# Substitutions in a minibinder against a Microbulbifer YchJ-like protein

The target is the YchJ-like middle NTF2-like domain-containing protein from Microbulbifer.

Target sequence: MSQLCHCCSGKPFAHCCGLYLSGQAYPNTAEALMRSRFSAYVTGNLPYLRKSWHPDTCPDLSADDLNTDWCRLEVVKSKQGLKKSVVEFTAWFRNGDGSGESALHEISLFKLYKKRWVYVEPLSDWP

Starting binder sequence: SALARLMRLVRGRGLPDSIVRMLARQAGFDPSEVVSKRERMSDDELERFARYIEENVLPDGSYAALVAAEQ

This is the structural model for those sequences.
């Protein structure tokens, strides 16, 4: 049985985010990038997160920033543009005290940078 | 105090430090100030951060309500 992708697309990992995390390909859409970044958080792949982050907004990340038990992702909607894209999603993590799960909701801005989609920042409202 | 209220919110929701740091960055605060040295933040800053957490993180059991609101 092949492992299902961490991003909850329902596809096997090898045919979904695994292609991107391994470096076999790079995501062609902001949604695919966002899903691959979620899988990178799940697997602790700090180099992938840095590579896929706009350099002007990329924080000084450390391994401690990846110590979150992300467990579920749902993409609500996306708008794929030529140079700017927006993805709205909900991500669940298991609480640190075992009390259950909490959900983080975000509307995320992505831009085309040096021919690759990169994450920029959260937005307050759908544009 | 505003710090005590923030810490009750964080602990009451079981938020791991990694989530608190991520939310602090998103809200425009220094993550190290928020997690380890919160005494430097003003009461107004602490209240704004607590509100940001309340608005962007939903407690356990809210998934169905969140999905319905987004639909």
């Amino acid at each position: 049985m092949s492992q299902l992708c961490h991003c909850c697309s329902g596809k096997p990992f090898a045919h979904c985010c695994g292609l991107y995390l391994s470096g076999q390909a790079y995501p062609n859409t902001a949604e695919a990038l966002m899903r691959s970044r979620f899988s990178a958080y799940v697997t602790g792949n700090l180099p992938y997160l840095r590579k896929s982050w706009h350099p002007d907004t990329c924080p000084d990340l450390s391994a401690d920033d990846l110590n979150t038990d992300w467990c579920r992702l749902e993409v609500v909607k996306s708008k794929q543009g030529l140079k700017k894209s927006v993805v709205e999603f909900t991500a669940w993590f298991r609480n640190g005290d075992g009390s259950g799960e909490s959900a983080l909701h975000e509307i995320s801005l992505f831009k085309l940078y040096k021919k690759r989609w990169v994450y920029v920042e959260p937005l307050s409202d759908w544009p | 105090s505003a710090l005590a209220r923030l810490m009750r919110l964080v602990r009451g929701r079981g938020l791991p430090d990694s989530i608190v740091r991520m939310l602090a960055r998103q809200a425009g605060f220094d993550p190290s100030e928020v997690v380890s040295k919160r005494e430097r933040m003003s009461d107004d800053e602490l209240e704004r951060f607590a509100r940001y957490i309340e608005e962007n993180v939903l407690p356990d059991g809210s998934y169905a309500a969140l999905v319905a609101a987004e639909q």

All structures and changes in binding described here come from computation, not experiment.

## Helix 2 and the C-terminal segment

The first mutant, I19L/D60L, has an unfavorable predicted effect on binding relative to the starting design. In that design, binder I19 in helix 2 rests against target T68, W70 and F93, while binder loop residue D60 lies against target G100 and hydrogen-bonds to the backbone of target E101. The mutant cannot be placed reliably on the target, so its contacts are unknown and neither substitution can be singled out. The starting design remains the parent, the best design so far.

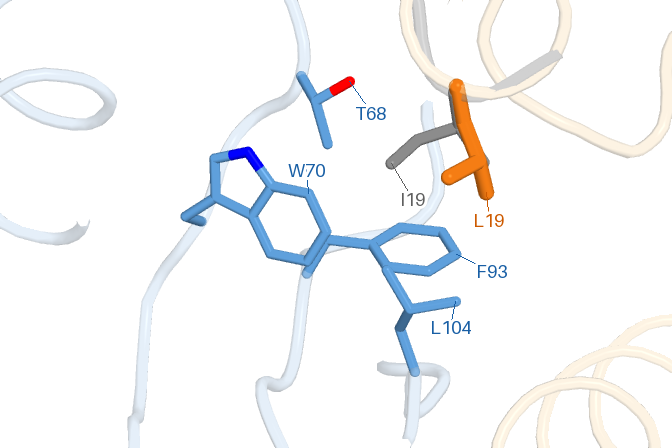
I19L beside target T68, W70, F93 and L104, with the old side chain in gray, the new one in orange and target residues in blue. These views use one predicted model apiece and draw its polar contacts as dashes; the text goes by what most predictions agree on, which may be fewer bonds.

For E70L against the parent, the computed outcome is negative. Binder E70, near the end of helix 5, has no persistent contact with the target, and the mutant yields no dependable complex. Losing a surface charge may matter, but the contacts offer no explanation.

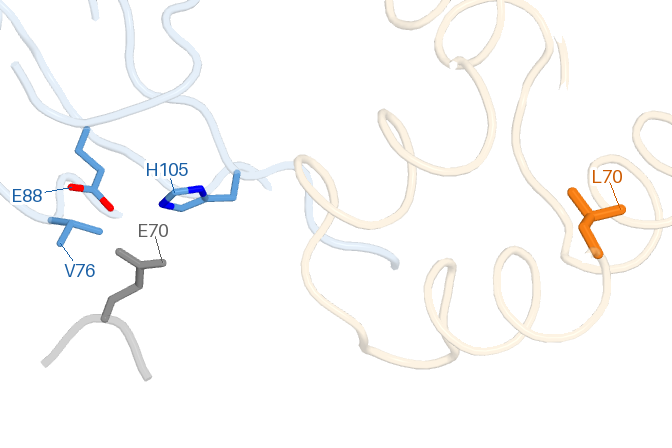
E70L, superimposed on the earlier design's pose, with target V76, E88 and H105.

Should N56W/E70Q be adopted, the target is expected to be held more weakly. Binder N56 in helix 4 shares a backbone hydrogen bond with target H105, whereas binder E70 has no regular partner. The mutant's placement is again uncertain. A bulky tryptophan might disturb the backbone pairing, although its effect cannot be separated from that of E70Q. Neither substitution is kept.

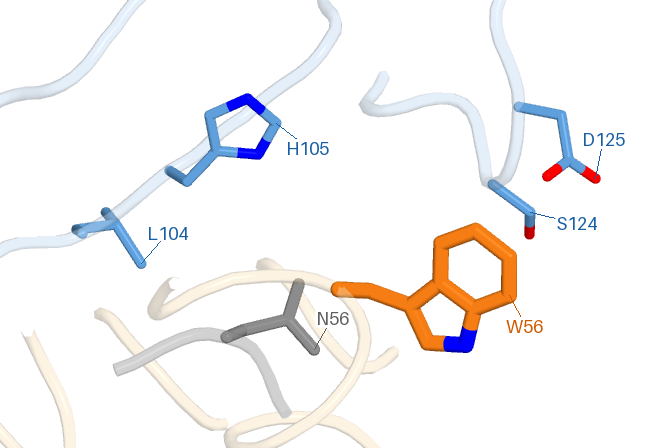
N56W, superimposed on the earlier design's pose, with target L104, H105, S124 and D125.

## Helix 4 and the adjoining strand

The binder with N56R is predicted to outbind the parent by a wide margin. Arginine makes the same backbone hydrogen bond to target H105 as asparagine and adds no lasting side-chain contact, so the contacts do not account for the gain. One possibility is that a long, positively charged side chain suits a site bearing several acidic residues. This mutant becomes the parent.

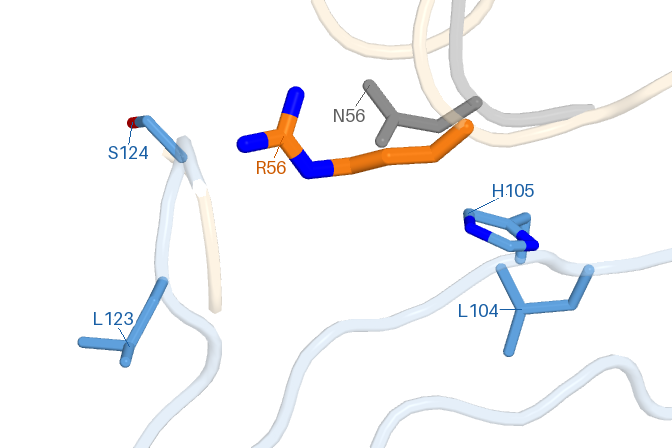
N56R with target L104, H105, L123 and S124.

Following L58T/A64S, modelled binding is enhanced. Position 58, in the binder's strand, keeps its backbone hydrogen bond to target A103, and position 64 in helix 5 has no stable target contact before or after. Binder D60 regains a backbone bond to target E101 that is also seen in the starting design. Threonine is β-branched and favors extended conformations, so it may steady the strand pairing, but the credit cannot be divided between the substitutions. Both are carried forward with N56R.

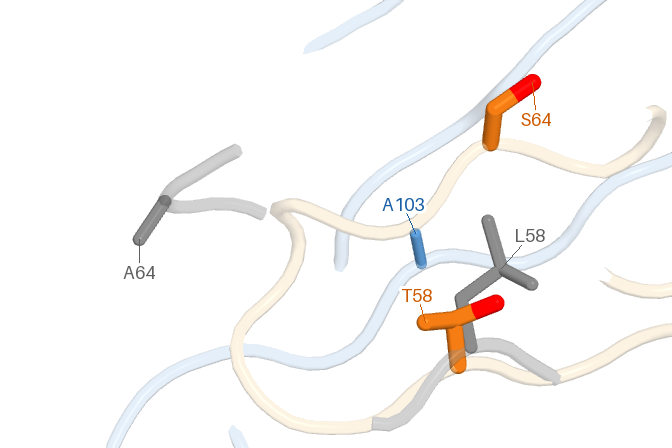
L58T/A64S with target A103.

## Helices 2 and 4

The L23K/R25K mutant is predicted to bind the target far worse than the parent. In helix 2, binder L23 only grazes target L104, and K23 packs against it. Binder R25 lies against target P59 and forms a salt bridge with target D65, while K25 maintains neither contact. The binder also shifts: its V57 meets target F93, but its S18 loses a hydrogen bond to the target N67 backbone and its M22 leaves target L104. A charge beside a hydrophobic residue and the broken salt bridge could both contribute. The parent is retained.

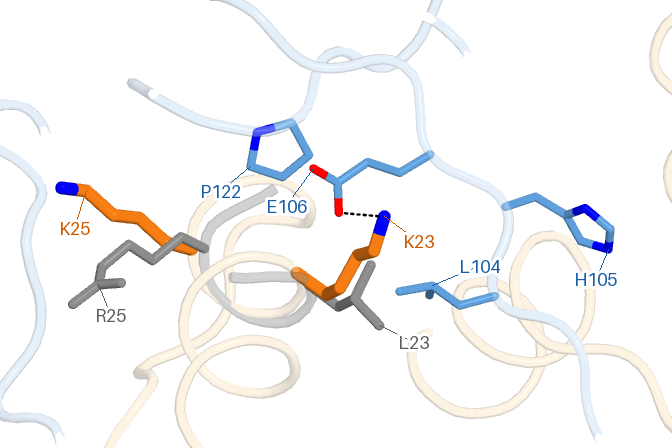
L23K/R25K with target L104, H105, E106 and P122, the old binder superimposed on the new pose.

The reversion R56N has a strongly unfavorable predicted effect. The backbone bond to target H105 survives, but the binder moves and its G61 backbone loses a hydrogen bond to target W92. The result agrees with the earlier gain from N56R and suggests that arginine helps position the binder in a way its direct contacts do not reveal. R56 stays.

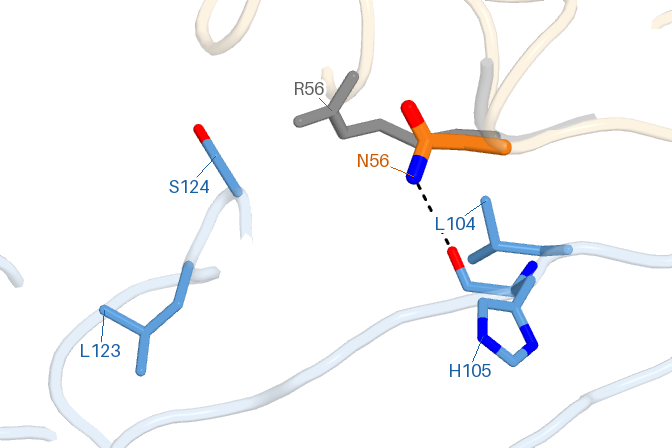
R56N with target L104, H105, L123 and S124.

For R25K alone, the computed outcome against the parent is negative. Lysine keeps the salt bridge with target D65 and adds a hydrogen bond to the backbone of target D60, but gives up the packing on target P59. Positive charge therefore seems insufficient here, and arginine's longer reach and flat guanidinium group may let it serve both partners. The loss is smaller than with L23K/R25K, implying that L23K adds a penalty in that pair. R25 is retained.

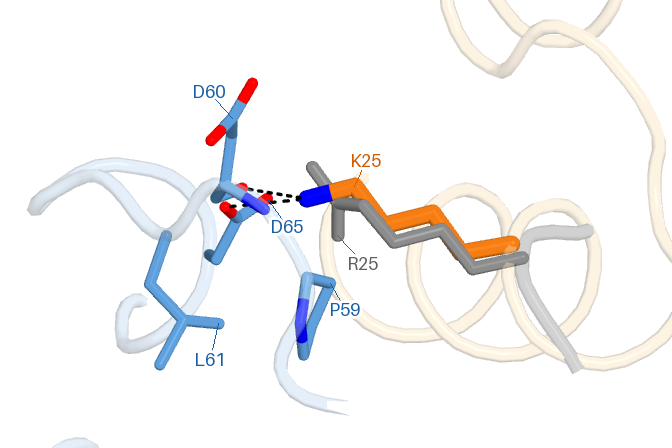
R25K with target P59, D60, L61 and D65.

Should R56L be adopted, the target is expected to be held far more weakly. Leucine loses the backbone bond to target H105, and the binder shifts. Backbone bonds from binder G14, T58 and D60 to target G96, A103 and E101, respectively, also disappear, and new packing of binder L66 on target F93 does not compensate. A hydrophobic residue at position 56 appears to support the paired-strand arrangement poorly, and the parent stands.

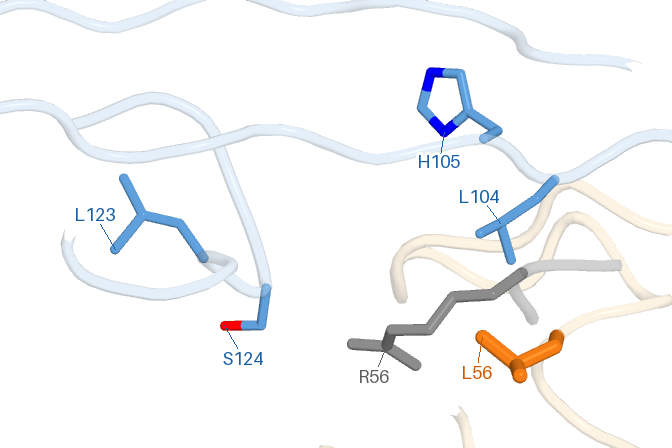
R56L with target L104, H105, L123 and S124.

## The strand and the following loop

The binder with T58R roughly matches the parent in predicted binding. The backbone bond to target A103 persists. Binder V57 gains packing on target F93, while binder G61 loses hydrogen bonds to target W92 and E101. These changes may offset each other, and a position that binds mainly through its backbone can plausibly accept different side chains. T58 remains in the parent.

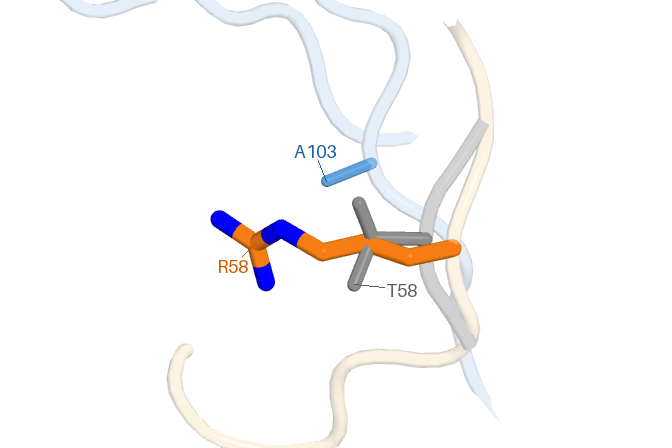
T58R with target A103.

Following D60V, predicted binding is enhanced. In the parent, binder D60 offers only a backbone hydrogen bond to target E101. Valine preserves it and also packs against target E101, S102 and A103. Binder T58 gains a hydrogen bond to target H105, although binder G61 loses its bond to target W92. A compact, β-branched side chain probably fits well along the target strand, and removing a negative charge near target E101 may help too. D60V joins the parent.

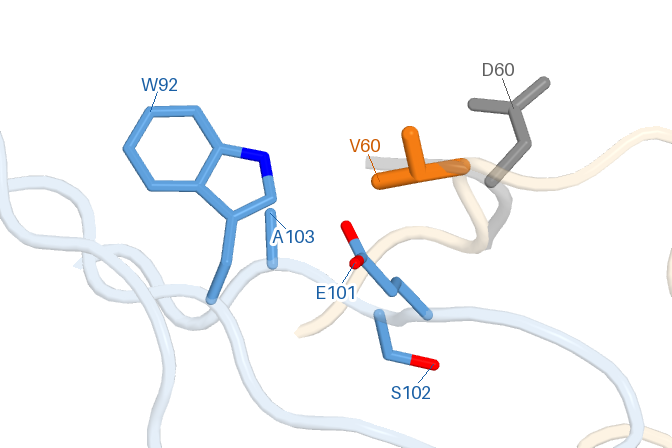
D60V with target W92, E101, S102 and A103.

## The helix 2 region and the C-terminal helices

The R13H/P16Q mutant is predicted to bind the target worse. Binder R13 in helix 1 hydrogen-bonds through its backbone to target N95, whereas H13 only brushes target N95 and S102. In the following loop, binder P16 rests on target F93, but Q16 lies against target G96 instead. Binder S18 also moves its hydrogen bond from the backbone of target N67 to that of T68. Losing the contact between proline and an aromatic ring is a plausible cost, though neither substitution is tested alone. Both are dropped.

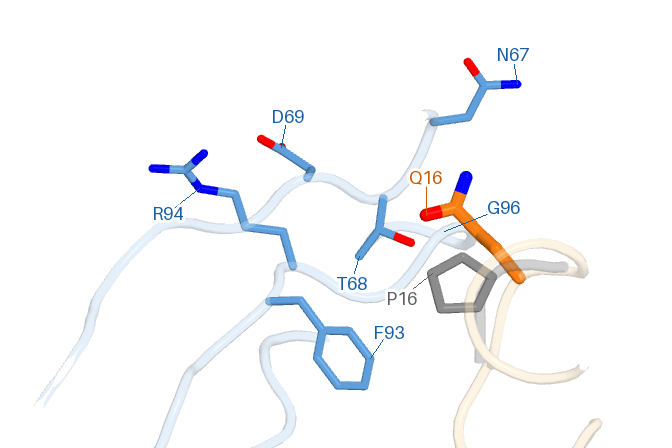
P16Q with target N67, T68, D69, F93, R94 and G96.

Y63R has an essentially neutral predicted effect. Binder Y63 in helix 5 touches target E74 and W92 in the starting design, but has no persistent contact in the current parent, and arginine makes none either. This detachment probably explains the indifference. The parent keeps Y63.

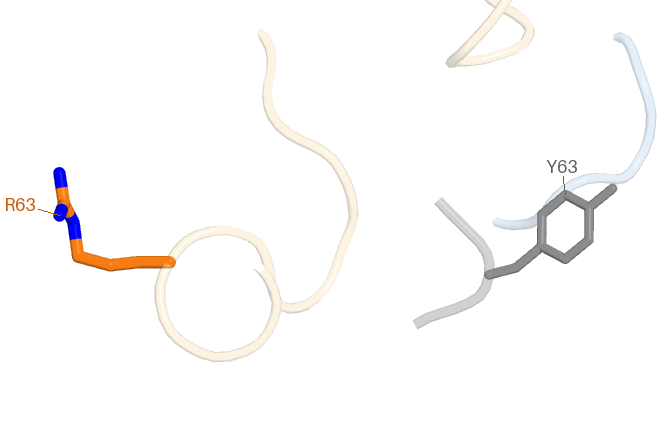
Y63R, with the old binder superimposed on the new pose and no target residue near enough to show.

For I19L alone against the parent, the computed outcome is negative. Leucine still packs on target W70 and F93, but meets target T68 through a backbone hydrogen bond in place of packing. Binder P16 now reaches target T68, and binder S18 again switches from the backbone of target N67 to that of T68. Since the two isomers are similarly hydrophobic, the patch seems to prefer the shape of isoleucine, which is retained.

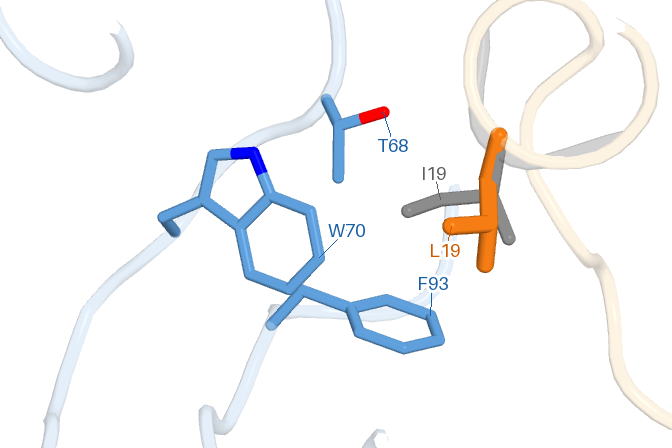
I19L with target T68, W70 and F93.

Should S18Q/S64H be adopted, the target is expected to be held more weakly. Binder Q18 reproduces serine's packing on target D65 and N67 and its hydrogen bonds to target T68 and the N67 backbone, and adds packing on target T68. Binder position 64 still has no regular partner. The contacts do not explain the loss, which could reflect the cost of ordering a longer side chain or an indirect effect of S64H. Neither is carried forward.

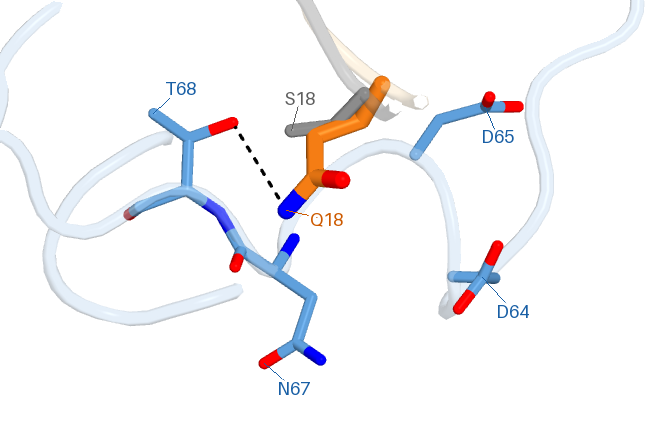
S18Q with target D64, D65, N67 and T68.

The binder with Y52I/Y63S is predicted to perform about as well as the parent. Binder Y52 in helix 4 makes marginal contact with target P122, which I52 does not sustain, and binder position 63 remains unengaged. Binder R56 gains packing on target L104 and E106 and a hydrogen bond to the target H105 backbone, without a net benefit. Neither tyrosine appears essential, but the parent is unchanged.

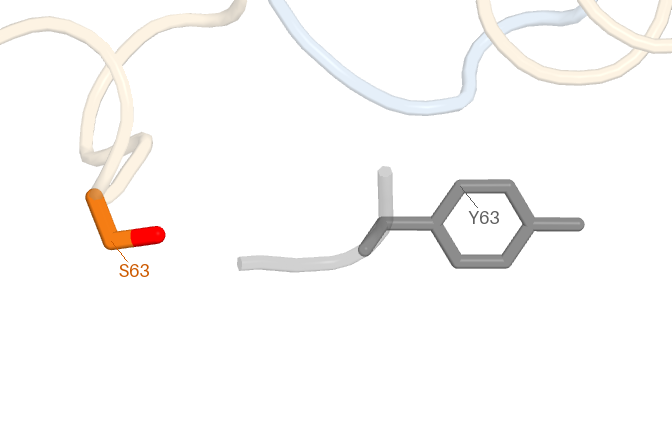
Y63S, with the old binder superimposed on the new pose and no target residue within drawing range.

## The complete interface

The best design overall carries N56R/L58T/D60V/A64S. It is predicted to bind far better than the starting design, and its interface is modelled with confidence.

Final binder sequence: SALARLMRLVRGRGLPDSIVRMLARQAGFDPSEVVSKRERMSDDELERFARYIEERVTPVGSYSALVAAEQ

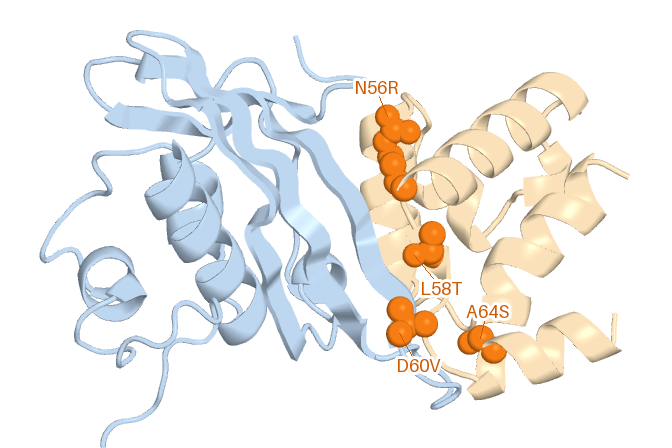
The final complex, with the target in pale blue, the binder in pale orange and the side chains of N56R/L58T/D60V/A64S as orange spheres.

The predictions favor a binder that covers the target's hydrophobic residues with helix 2 and the preceding loop. Binder L15, P16 and I19 gather on target F93, with isoleucine preferred to leucine at position 19, where it also meets target T68 and W70. Binder M22 covers target L104. Polar contacts surround this patch: binder S18 bonds to target N67 and T68, binder R21 and R25 pair with target D65, and binder Q26 bonds to target E106. The backbone of binder R13 and G14 holds target N95 and G96.

They also favor backbone pairing of binder positions 56, 58 and 60 with target H105, A103 and E101. Arginine at 56 is the strongest preference, threonine or arginine serves at 58, and valine is preferred to aspartate at 60. Binder positions 52 and 63 tolerate the changes tried. The predictions argue against asparagine or leucine at 56, lysine at 25, leucine at 19 or 70, and probably lysine at 23, next to target L104.